Candidate Substitutions in a Nanobody Against a YfbU Family Protein

The target is a YfbU family protein from Pseudomonas.

Target sequence: MEFSKQQKLIITLLTDIHSALGIKNSVDPLLVQRLVNSDRGWALEWAYPGIFESAEETPEHVKFVADVLEMWEYLEEAVEALDENGRARLAQLSPHFGKNVVFQGFDGNNETELMATARILVNDLGRWSRFDGRDFNSHFPSEDGYRRMLEKYGEFEDHSHELSVDEIAEVLNERVHPANR

Starting nanobody, the first reference, numbered sequentially along the chain: DVQLVESGGGLVNPGGSLRLSCAASGRPVNDFSMGWFRQAPGKEREFVVAINLFGKTKDAVSLEGRFTISRDNAKNTVYLQINSLRPEDTAVYYCASRYYLEREELPKSGRYRYWGQGTLVTVSS

A model of the two together, with the target as the first chain:
């Protein structure tokens, strides 16, 4: 969703008035102002469902980040539930990643929009609250690895079914390009 | 985390109506795509009706529009209105949620992360 310069000016003035009046039980005027001025209108629909009569499709990069957050929330919780033997086996099957199963975010230099999207979804919109307070800057390109992980994760399509330690390791190992395994 | 608690089940006569409630706690219901599923004895859990993040609804075509989902943000509650009840509607009804669900896909139970314990609806024969 894009906004004209005129629309941005109008919204800025209205949100400044809204803030000055201290209106309770309403939209967050500072959030609205930031999202409008950065052309992230998709987040307004997520923050205030039904605010637009005909909602547009969620942008593809937002769908991707949402899928990544959902997968990593599951992976972190699943690993936390393992006993000592399960964690040891995971570390054996995934030597590079199995000892520290933590969502690290996206590259702040080369994946700026993905990182910003994750921060909006978690910090501004309160989704996937497990990740609240994290940096979301992995400091290295992560998109391709996460796309391979999502593909492998999708092969275990029963999301109500718990993944085995071996299946978790298969997902984690997709972070390494197949040529380098 | 969000916790979901269904209520309002019970014994009803054929042709009657019933409204089930799904009270949420921990998070606002409008943060989620919400759905209702049911499981009759000896059958697999099946989709009934869903409301996406944006307020758009989708129902199972086989249920002939007899099931309507609604959301009350002030009470942090989702409702299932069941009309023209039939004996084959006898089942345990479950409320479920997920942060994200594309409105154009038929919701499968495996796509939902948080579930209630269920409430039993019995339609007398």
């Amino acid at each position: 969703m894009e906004f004209s310069k005129q629309q941005k000016l109008i919204i800025t003035l209205l949100t400044d008035i809204h803030s000055a009046l201290g209106i309770k039980n309403s939209v967050d005027p500072l959030l609205v102002q930031r999202l409008v001025n950065s052309d992230r209108g998709w987040a307004l629909e997520w923050a205030y469902p039904g605010i637009f009569e005909s909602a547009e499709e969620t942008p593809e990069h937002v769908k991707f980040v949402a899928d990544v957050l959902e997968m990593w929330e599951y992976l972190e919780e699943a690993v936390e539930a393992l006993d000592e033997n399960g964690r040891a086996r995971l570390a054996q099957l995934s030597p590079h990643f199995g000892k520290n199963v933590v969502f690290q975010g996206f590259d702040g230099n080369n994946e700026t929009e993905l990182m910003a999207t994750a921060r909006i979804l978690v910090n501004d919109l309160g989704r996937w609250s497990r990740f609240d307070g994290r940096d979301f800057n992995s400091h290295f390109p992560s998109e391709d690895g996460y796309r391979r992980m999502l593909e492998k994760y999708g092969e275990f399509e029963d999301h109500s079914h718990e993944l085995s330690v071996d299946e978790i390791a298969e997902v984690l190992n997709e972070r390494v390009h197949p040529a380098n395994r | 985390d969000v916790q979901l608690v269904e209520s309002g089940g019970g014994l009803v006569n054929p042709g009657g109506s019933l409204r089930l409630s799904c009270a949420a706690s921990g998070r606002p219901v409008n943060d989620f795509s919400m759905g209702w599923f049911r499981q009759a004895p000896g059958k697999e859990r099946e989709f009934v009706v869903a409301i996406n993040l944006f307020g758009k609804t989708k129902d199972a075509v086989s249920l002939e529009g007899r099931f309507t989902i609604s959301r009350d943000n002030a009470k942090n509650t989702v409702y299932l209105q069941i009309n023209s009840l039939r004996p084959e509607d006898t089942a345990v009804y479950y409320c479920a949620s997920r942060y994200y669900l594309e409105r154009e896909e038929l919701p499968k139970s495996g796509r939902y992360r948080y579930w209630g314990q269920g409430t039993l609806v019995t339609v007398s024969s």

The structures and the binding effects described here are computed, not measured; they are plausible, but they remain predictions.

1. Were the binder to carry G110→Q, in the CDR3 loop, how would it fare against the target relative to the reference?
Result: Likely worse than the reference, by prediction. In the reference, the binder's G110 has no side chain and only grazes the target's S160. Glutamine puts a longer, polar side chain in that spot, and the model cannot place the variant reliably, so its new contacts are unknown. The added bulk may be hard to accommodate where glycine sits close to the target. The reference keeps G110.

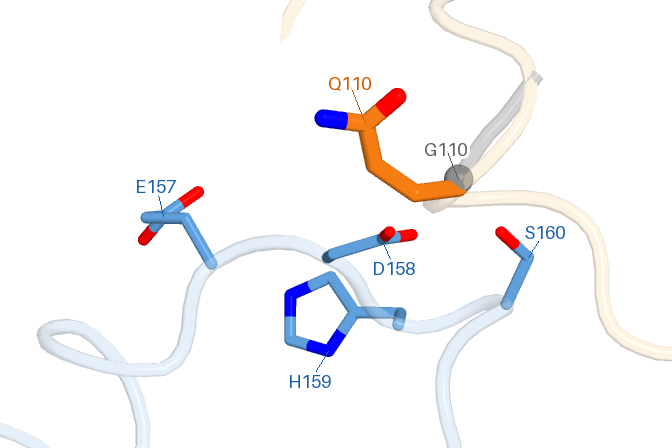
G110→Q, with the old side chain in gray, the new one in orange and target residues E157, D158, H159 and S160 in blue, the variant laid onto the earlier pose. Throughout, dashed lines are the polar contacts of just the one model drawn; the text follows the consensus of the predictions, so the two can differ.

2. May I ask you to tell me whether the R113→N variant, also changed in CDR3, binds the target less or more avidly than the reference?
Result: Less avidly, the model predicts. The binder's R113 lies against the target's Y74 and forms a salt bridge with the target's E77. Asparagine is shorter and carries no charge, so it cannot replace that salt bridge. This loss probably contributes to the weaker prediction, though the variant has no dependable modelled position from which to read new contacts. The reference keeps R113.

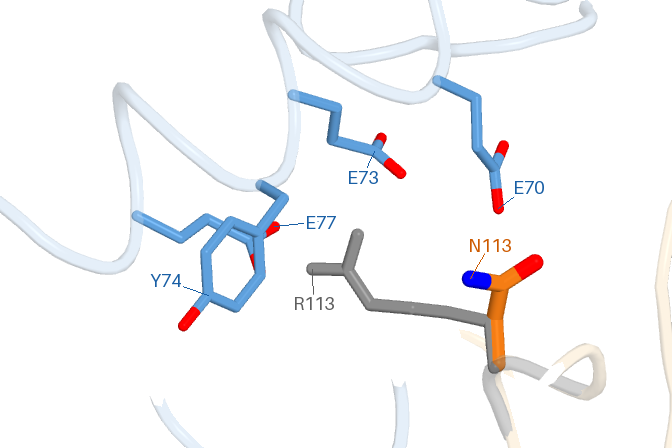
R113→N beside target residues E70, E73, Y74 and E77, with the variant laid onto the earlier pose.

3. Pick the right word for the predicted binding of the R103→Y variant, another CDR3 candidate: stronger or weaker?
Result: Stronger, as predicted. The binder's R103 makes only slight contact with the target's E57, and the tyrosine that replaces it makes no lasting contact with the target at all. The listed contacts therefore do not explain the gain, and it is better to leave the cause open than to invent one. Y103 is carried forward, and this nanobody becomes the new reference.

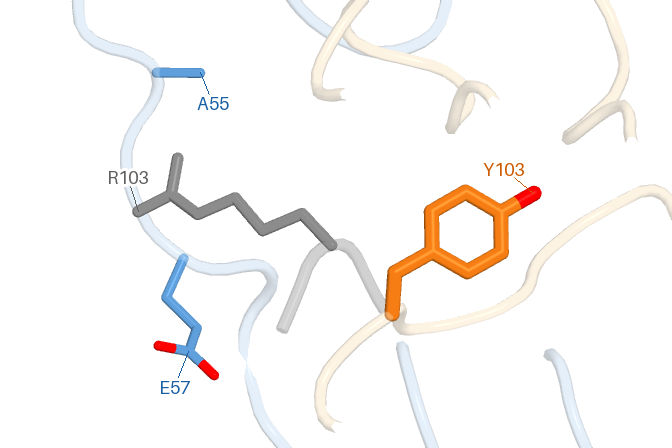
R103→Y, with target residues A55 and E57 drawn.

4. Good or bad for binding: R113→Y?
Result: Bad, with a large predicted loss. Position 113 comes up again, now with an aromatic replacement. In the current reference, the binder's R113 holds a salt bridge with the target's E77. Tyrosine is large enough to reach for contacts of its own, but it is neutral and cannot restore the charge pairing, which is a likely part of the problem. The model finds no trustworthy placement for this variant either. R113 stays.

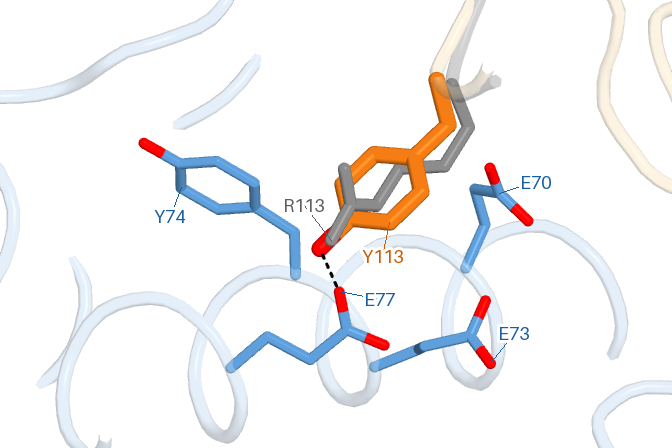
R113→Y near target residues E70, E73, Y74 and E77.

5. Were the binder to carry G110→L, how would it fare against the target relative to the reference?
Result: Likely far worse than the reference, according to the model. The binder's G110 now lies just within reach of the target's E157. Leucine adds a bulky, greasy side chain beside that charged residue, and its final position cannot be modelled with assurance. Size is a reasonable suspect, and leucine also offers nothing to satisfy a nearby acid. Glycine remains in the reference.

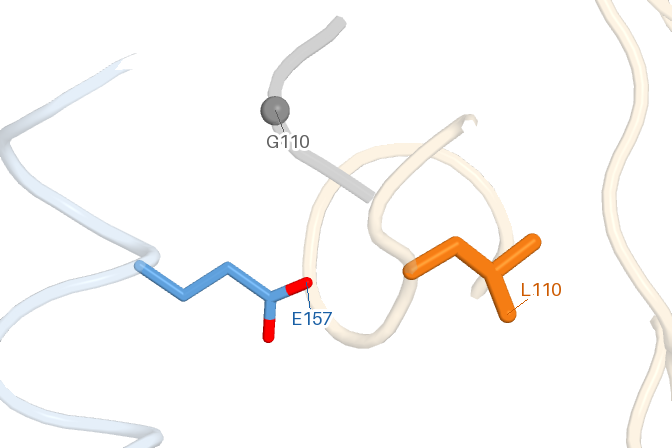
G110→L near target residue E157, with the variant laid onto the earlier pose.

6. May I ask you to tell me whether the R98→P variant, changed near the start of CDR3, binds the target less or more avidly than the reference?
Result: Less avidly, by prediction. The binder's R98 faces a cluster of acids on the target: it forms salt bridges with D67, E70 and E157, and also lies against E70. Proline has no charge with which to answer any of them, which plausibly accounts for at least some of the loss. Where the altered loop would settle is uncertain in the model. The reference retains R98.

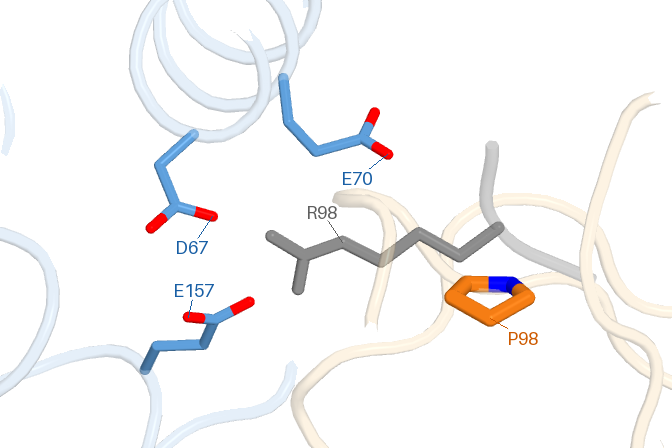
R98→P near target residues D67, E70 and E157, with the variant laid onto the earlier pose.

7. Pick the right word for the predicted binding of the D31→L variant, changed in CDR1: stronger or weaker?
Result: Stronger, in the model's estimate. The binder's D31 both lies against the target's R127 and forms a salt bridge with it. Leucine gives up the salt bridge but keeps the close packing, and the binder's L53 in CDR2 now packs against R127 too. Perhaps the added nonpolar contact more than repays the lost charge pair. L31 is carried forward alongside Y103 in the new reference.

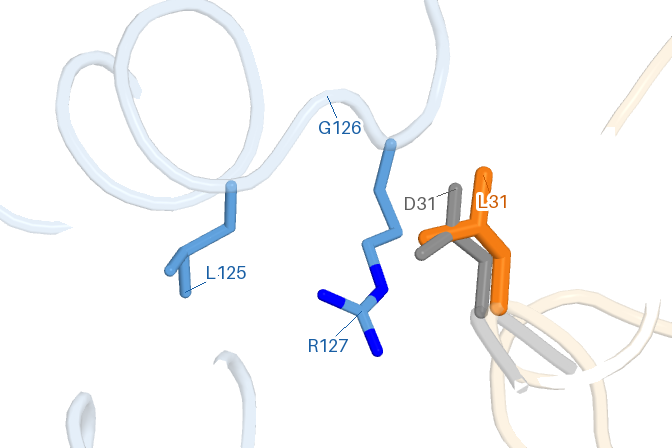
D31→L, with target residues L125, G126 and R127 drawn.

8. Good or bad for binding: R98→Q?
Result: Bad, the prediction says. Unlike proline, glutamine is a flexible, polar stand-in for arginine, so this candidate is a gentler test of position 98. The binder's R98 packs on the target's E70 and forms salt bridges with E70 and E157; Q98 keeps no lasting contact. The binder's R111 gains a salt bridge with the target's D67, but that evidently does not make up the difference. The missing positive charge is the likely reason. R98 stays in the reference.

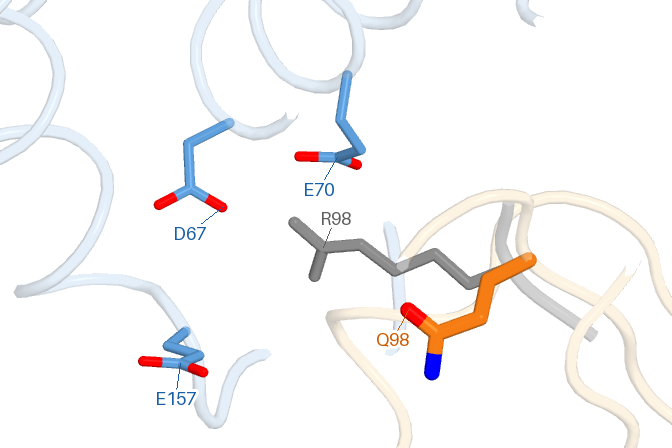
R98→Q, with target residues D67, E70 and E157 drawn.

9. Were the binder to carry R113→W, how would it fare against the target relative to the reference?
Result: Likely far worse than the reference, as computed. The binder's R113 again lies against the target's Y74 and pairs with E77. Tryptophan could in principle stack on an aromatic neighbor, yet it is neutral and cannot supply the salt bridge, which may matter more here. No firm position emerges for the variant, so any replacement contacts are unknown. Arginine remains at 113.

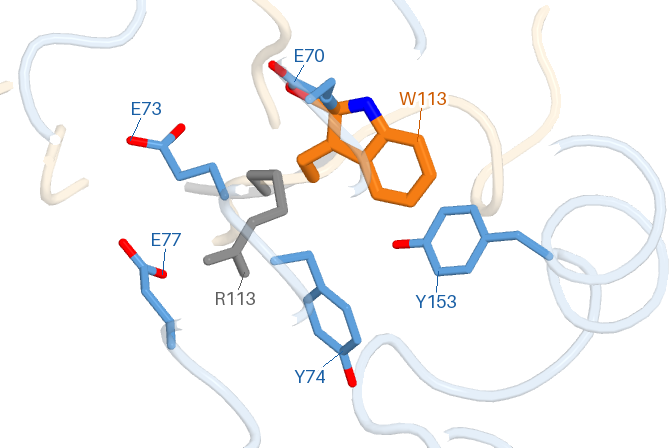
R113→W near target residues E70, E73, Y74, E77 and Y153.

10. May I ask you to tell me whether the E102→T variant, changed in CDR3, binds the target less or more avidly than the reference?
Result: More avidly, by prediction. The binder's E102 packs on the target's K63 and forms a salt bridge with it. Threonine keeps the packing but not the charge pair, which the binder's E105 takes over. That handover may be why losing E102's charge is tolerated, though it does not by itself explain a gain. Elsewhere the picture is mixed. The binder's Y100 gains packing on T58 but loses it on W128, L53 no longer packs on R127, and R98 gives up its salt bridge with E70 and sits near the like-charged K63. T102 joins L31 and Y103 in the new reference.

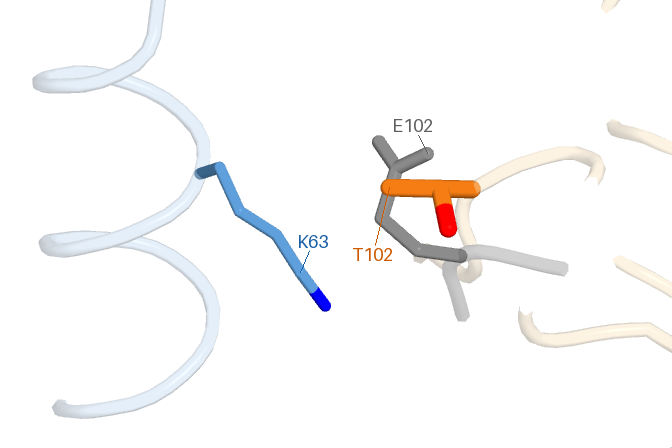
E102→T beside target residue K63.

11. Pick the right word for the predicted binding of the Y99→E variant, in CDR3: stronger or weaker?
Result: Weaker, and by a large predicted margin. The binder's Y99 packs on the target's R127 and W128. E99 still packs on W128 and hydrogen-bonds to both its side chain and its backbone, but loses R127 and brings a negative charge close to the target's E70 and E73. Repulsion from those acids is a likely cost. The binder also loses R27's hydrogen bond to the backbone of G126 and Y114's hydrogen bond to E73, while its D1 comes near the like-charged E77. The reference keeps Y99.

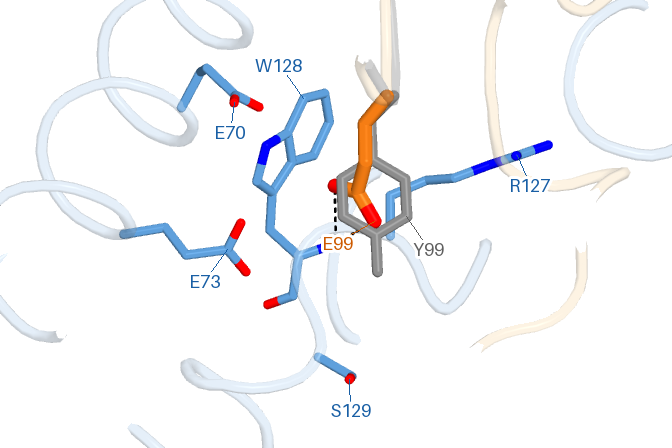
Y99→E, with target residues E70, E73, R127, W128 and S129 drawn.

12. Good or bad for binding: R27→F, a substitution in CDR1?
Result: Bad, with a large predicted loss. The side chain of the binder's R27 hydrogen-bonds to the backbone of the target's G126. Phenylalanine's side chain cannot form such a bond, a plausible source of trouble, and F27 finds no lasting contact of its own. The whole binder also shifts in the model. R98 regains a salt bridge with E70, and Y100 and the backbone of Y103 hydrogen-bond to E57. Against that, L31's backbone bond to R127, Y100's packing on A66 and R111's salt bridge with E157 all disappear. R27 stays.

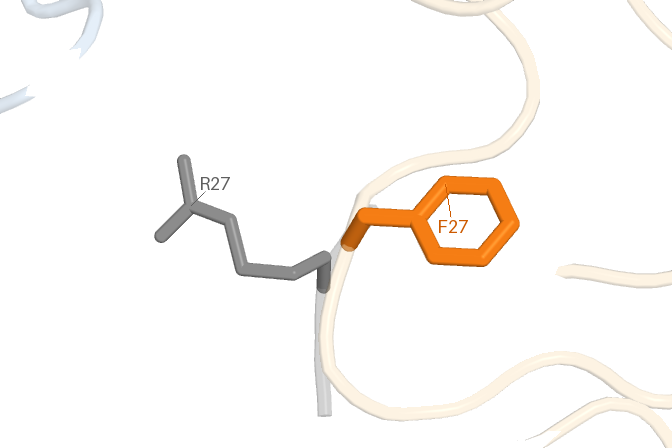
R27→F, with the old binder laid onto the new pose and no target residue close enough to be drawn.

13. Were the binder to carry G110→S, how would it fare against the target relative to the reference?
Result: Likely on par with the reference, by prediction. The binder's G110 lightly touches the target's E157 and H161; S110 keeps only the light touch on E157. Serine is much smaller than the glutamine and leucine tried here earlier, which may be why it is tolerated, although those two were judged in earlier versions of the binder. With no clear gain, G110 is kept.

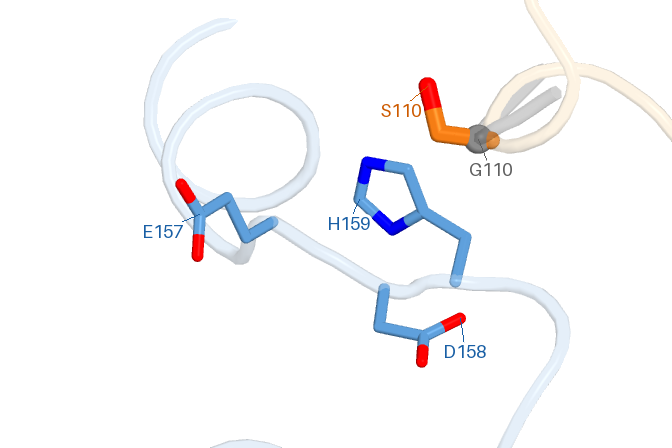
G110→S near target residues E157, D158 and H159.

14. May I ask you to tell me whether the L31→P variant, revisiting CDR1, binds the target less or more avidly than the reference?
Result: Less avidly, and by a large predicted margin. The binder's L31 packs on the target's R127, and its backbone hydrogen-bonds to that same residue. P31 packs on P49 instead, and the binder settles in a shifted position. Proline stiffens the backbone, which may be part of why the grip on R127 is lost. Y99 also loses its packing on R127, and R27 trades its bond to the backbone of G126 for a salt bridge with E73. R98 regains a salt bridge with E70 and moves away from K63, yet these gains do not rescue the prediction. L31 stays in the reference.

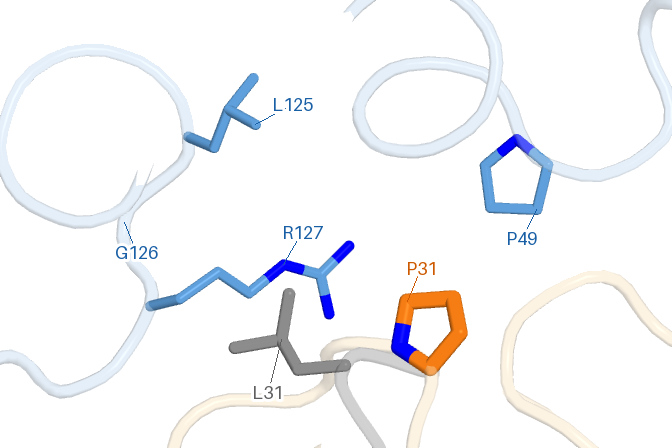
L31→P, with target residues P49, L125, G126 and R127 drawn.

15. Pick the right word for the predicted binding of the S109→R variant, in CDR3: stronger or weaker?
Result: Neither; about equal, the model predicts. The binder's S109 has no lasting contact with the target, and R109 does not acquire one, despite its length and positive charge. A charge probably helps little where it finds no steady partner. The reference keeps S109.

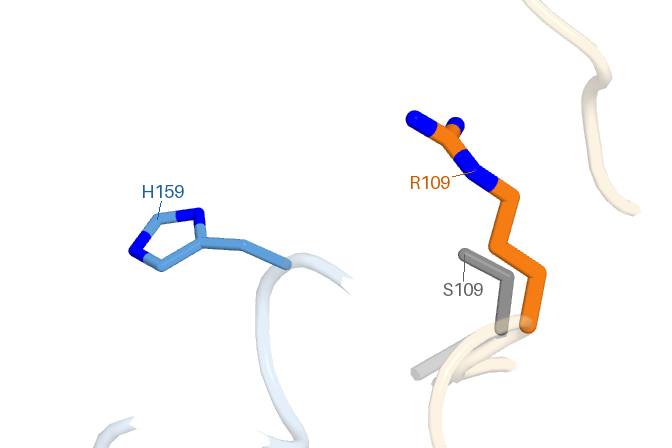
S109→R near target residue H159.

The best design overall is the reference that carries R103→Y, D31→L and E102→T together. It is predicted to bind far better than the starting nanobody.

Final sequence: DVQLVESGGGLVNPGGSLRLSCAASGRPVNLFSMGWFRQAPGKEREFVVAINLFGKTKDAVSLEGRFTISRDNAKNTVYLQINSLRPEDTAVYYCASRYYLTYEELPKSGRYRYWGQGTLVTVSS

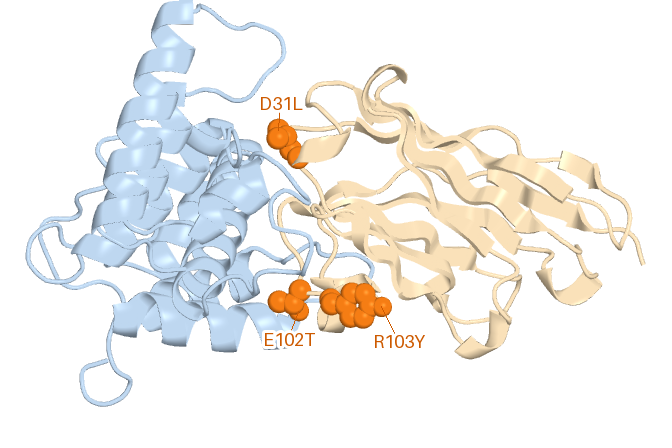
The whole final complex, with the target in pale blue, the binder in pale orange and the side chains that differ from the start shown as orange spheres.

What, then, does this target want from a binder? Above all, the predictions favor positive charge facing its acidic patch. In the final model, the binder's R113 pairs with E70 and E77, and R98 pairs with D67 and E157. Neutral replacements at either position are all predicted to weaken binding, whether small, polar or aromatic. R111 also pairs with E157, but it was never substituted, so its importance is untested.

Around R127 and W128, the predictions favor an aromatic side chain at 99 and a nonpolar, flexible one at 31. Y99 packs on both target residues, and the acidic substitute there fares far worse. At 31, leucine is favored over both aspartate and proline. Nearby, R27 should keep its hydrogen bond to the backbone of G126; phenylalanine cannot replace it.

L53, F54 and Y100 pack around the target's W46, which suggests a place for greasy and aromatic side chains, but none of the three was varied. At 102, threonine is favored over glutamate while E105 pairs with K63. At 103, tyrosine is favored over arginine for reasons the contacts do not show.

Finally, the predictions favor keeping position 110 small: serine is about equal to glycine, while glutamine and leucine do worse. Position 109 appears indifferent to the one change tried. What to avoid is neutralizing the arginines at 98 and 113, adding negative charge near E70 and E73, putting bulk at 110, and placing proline at 31 or 98.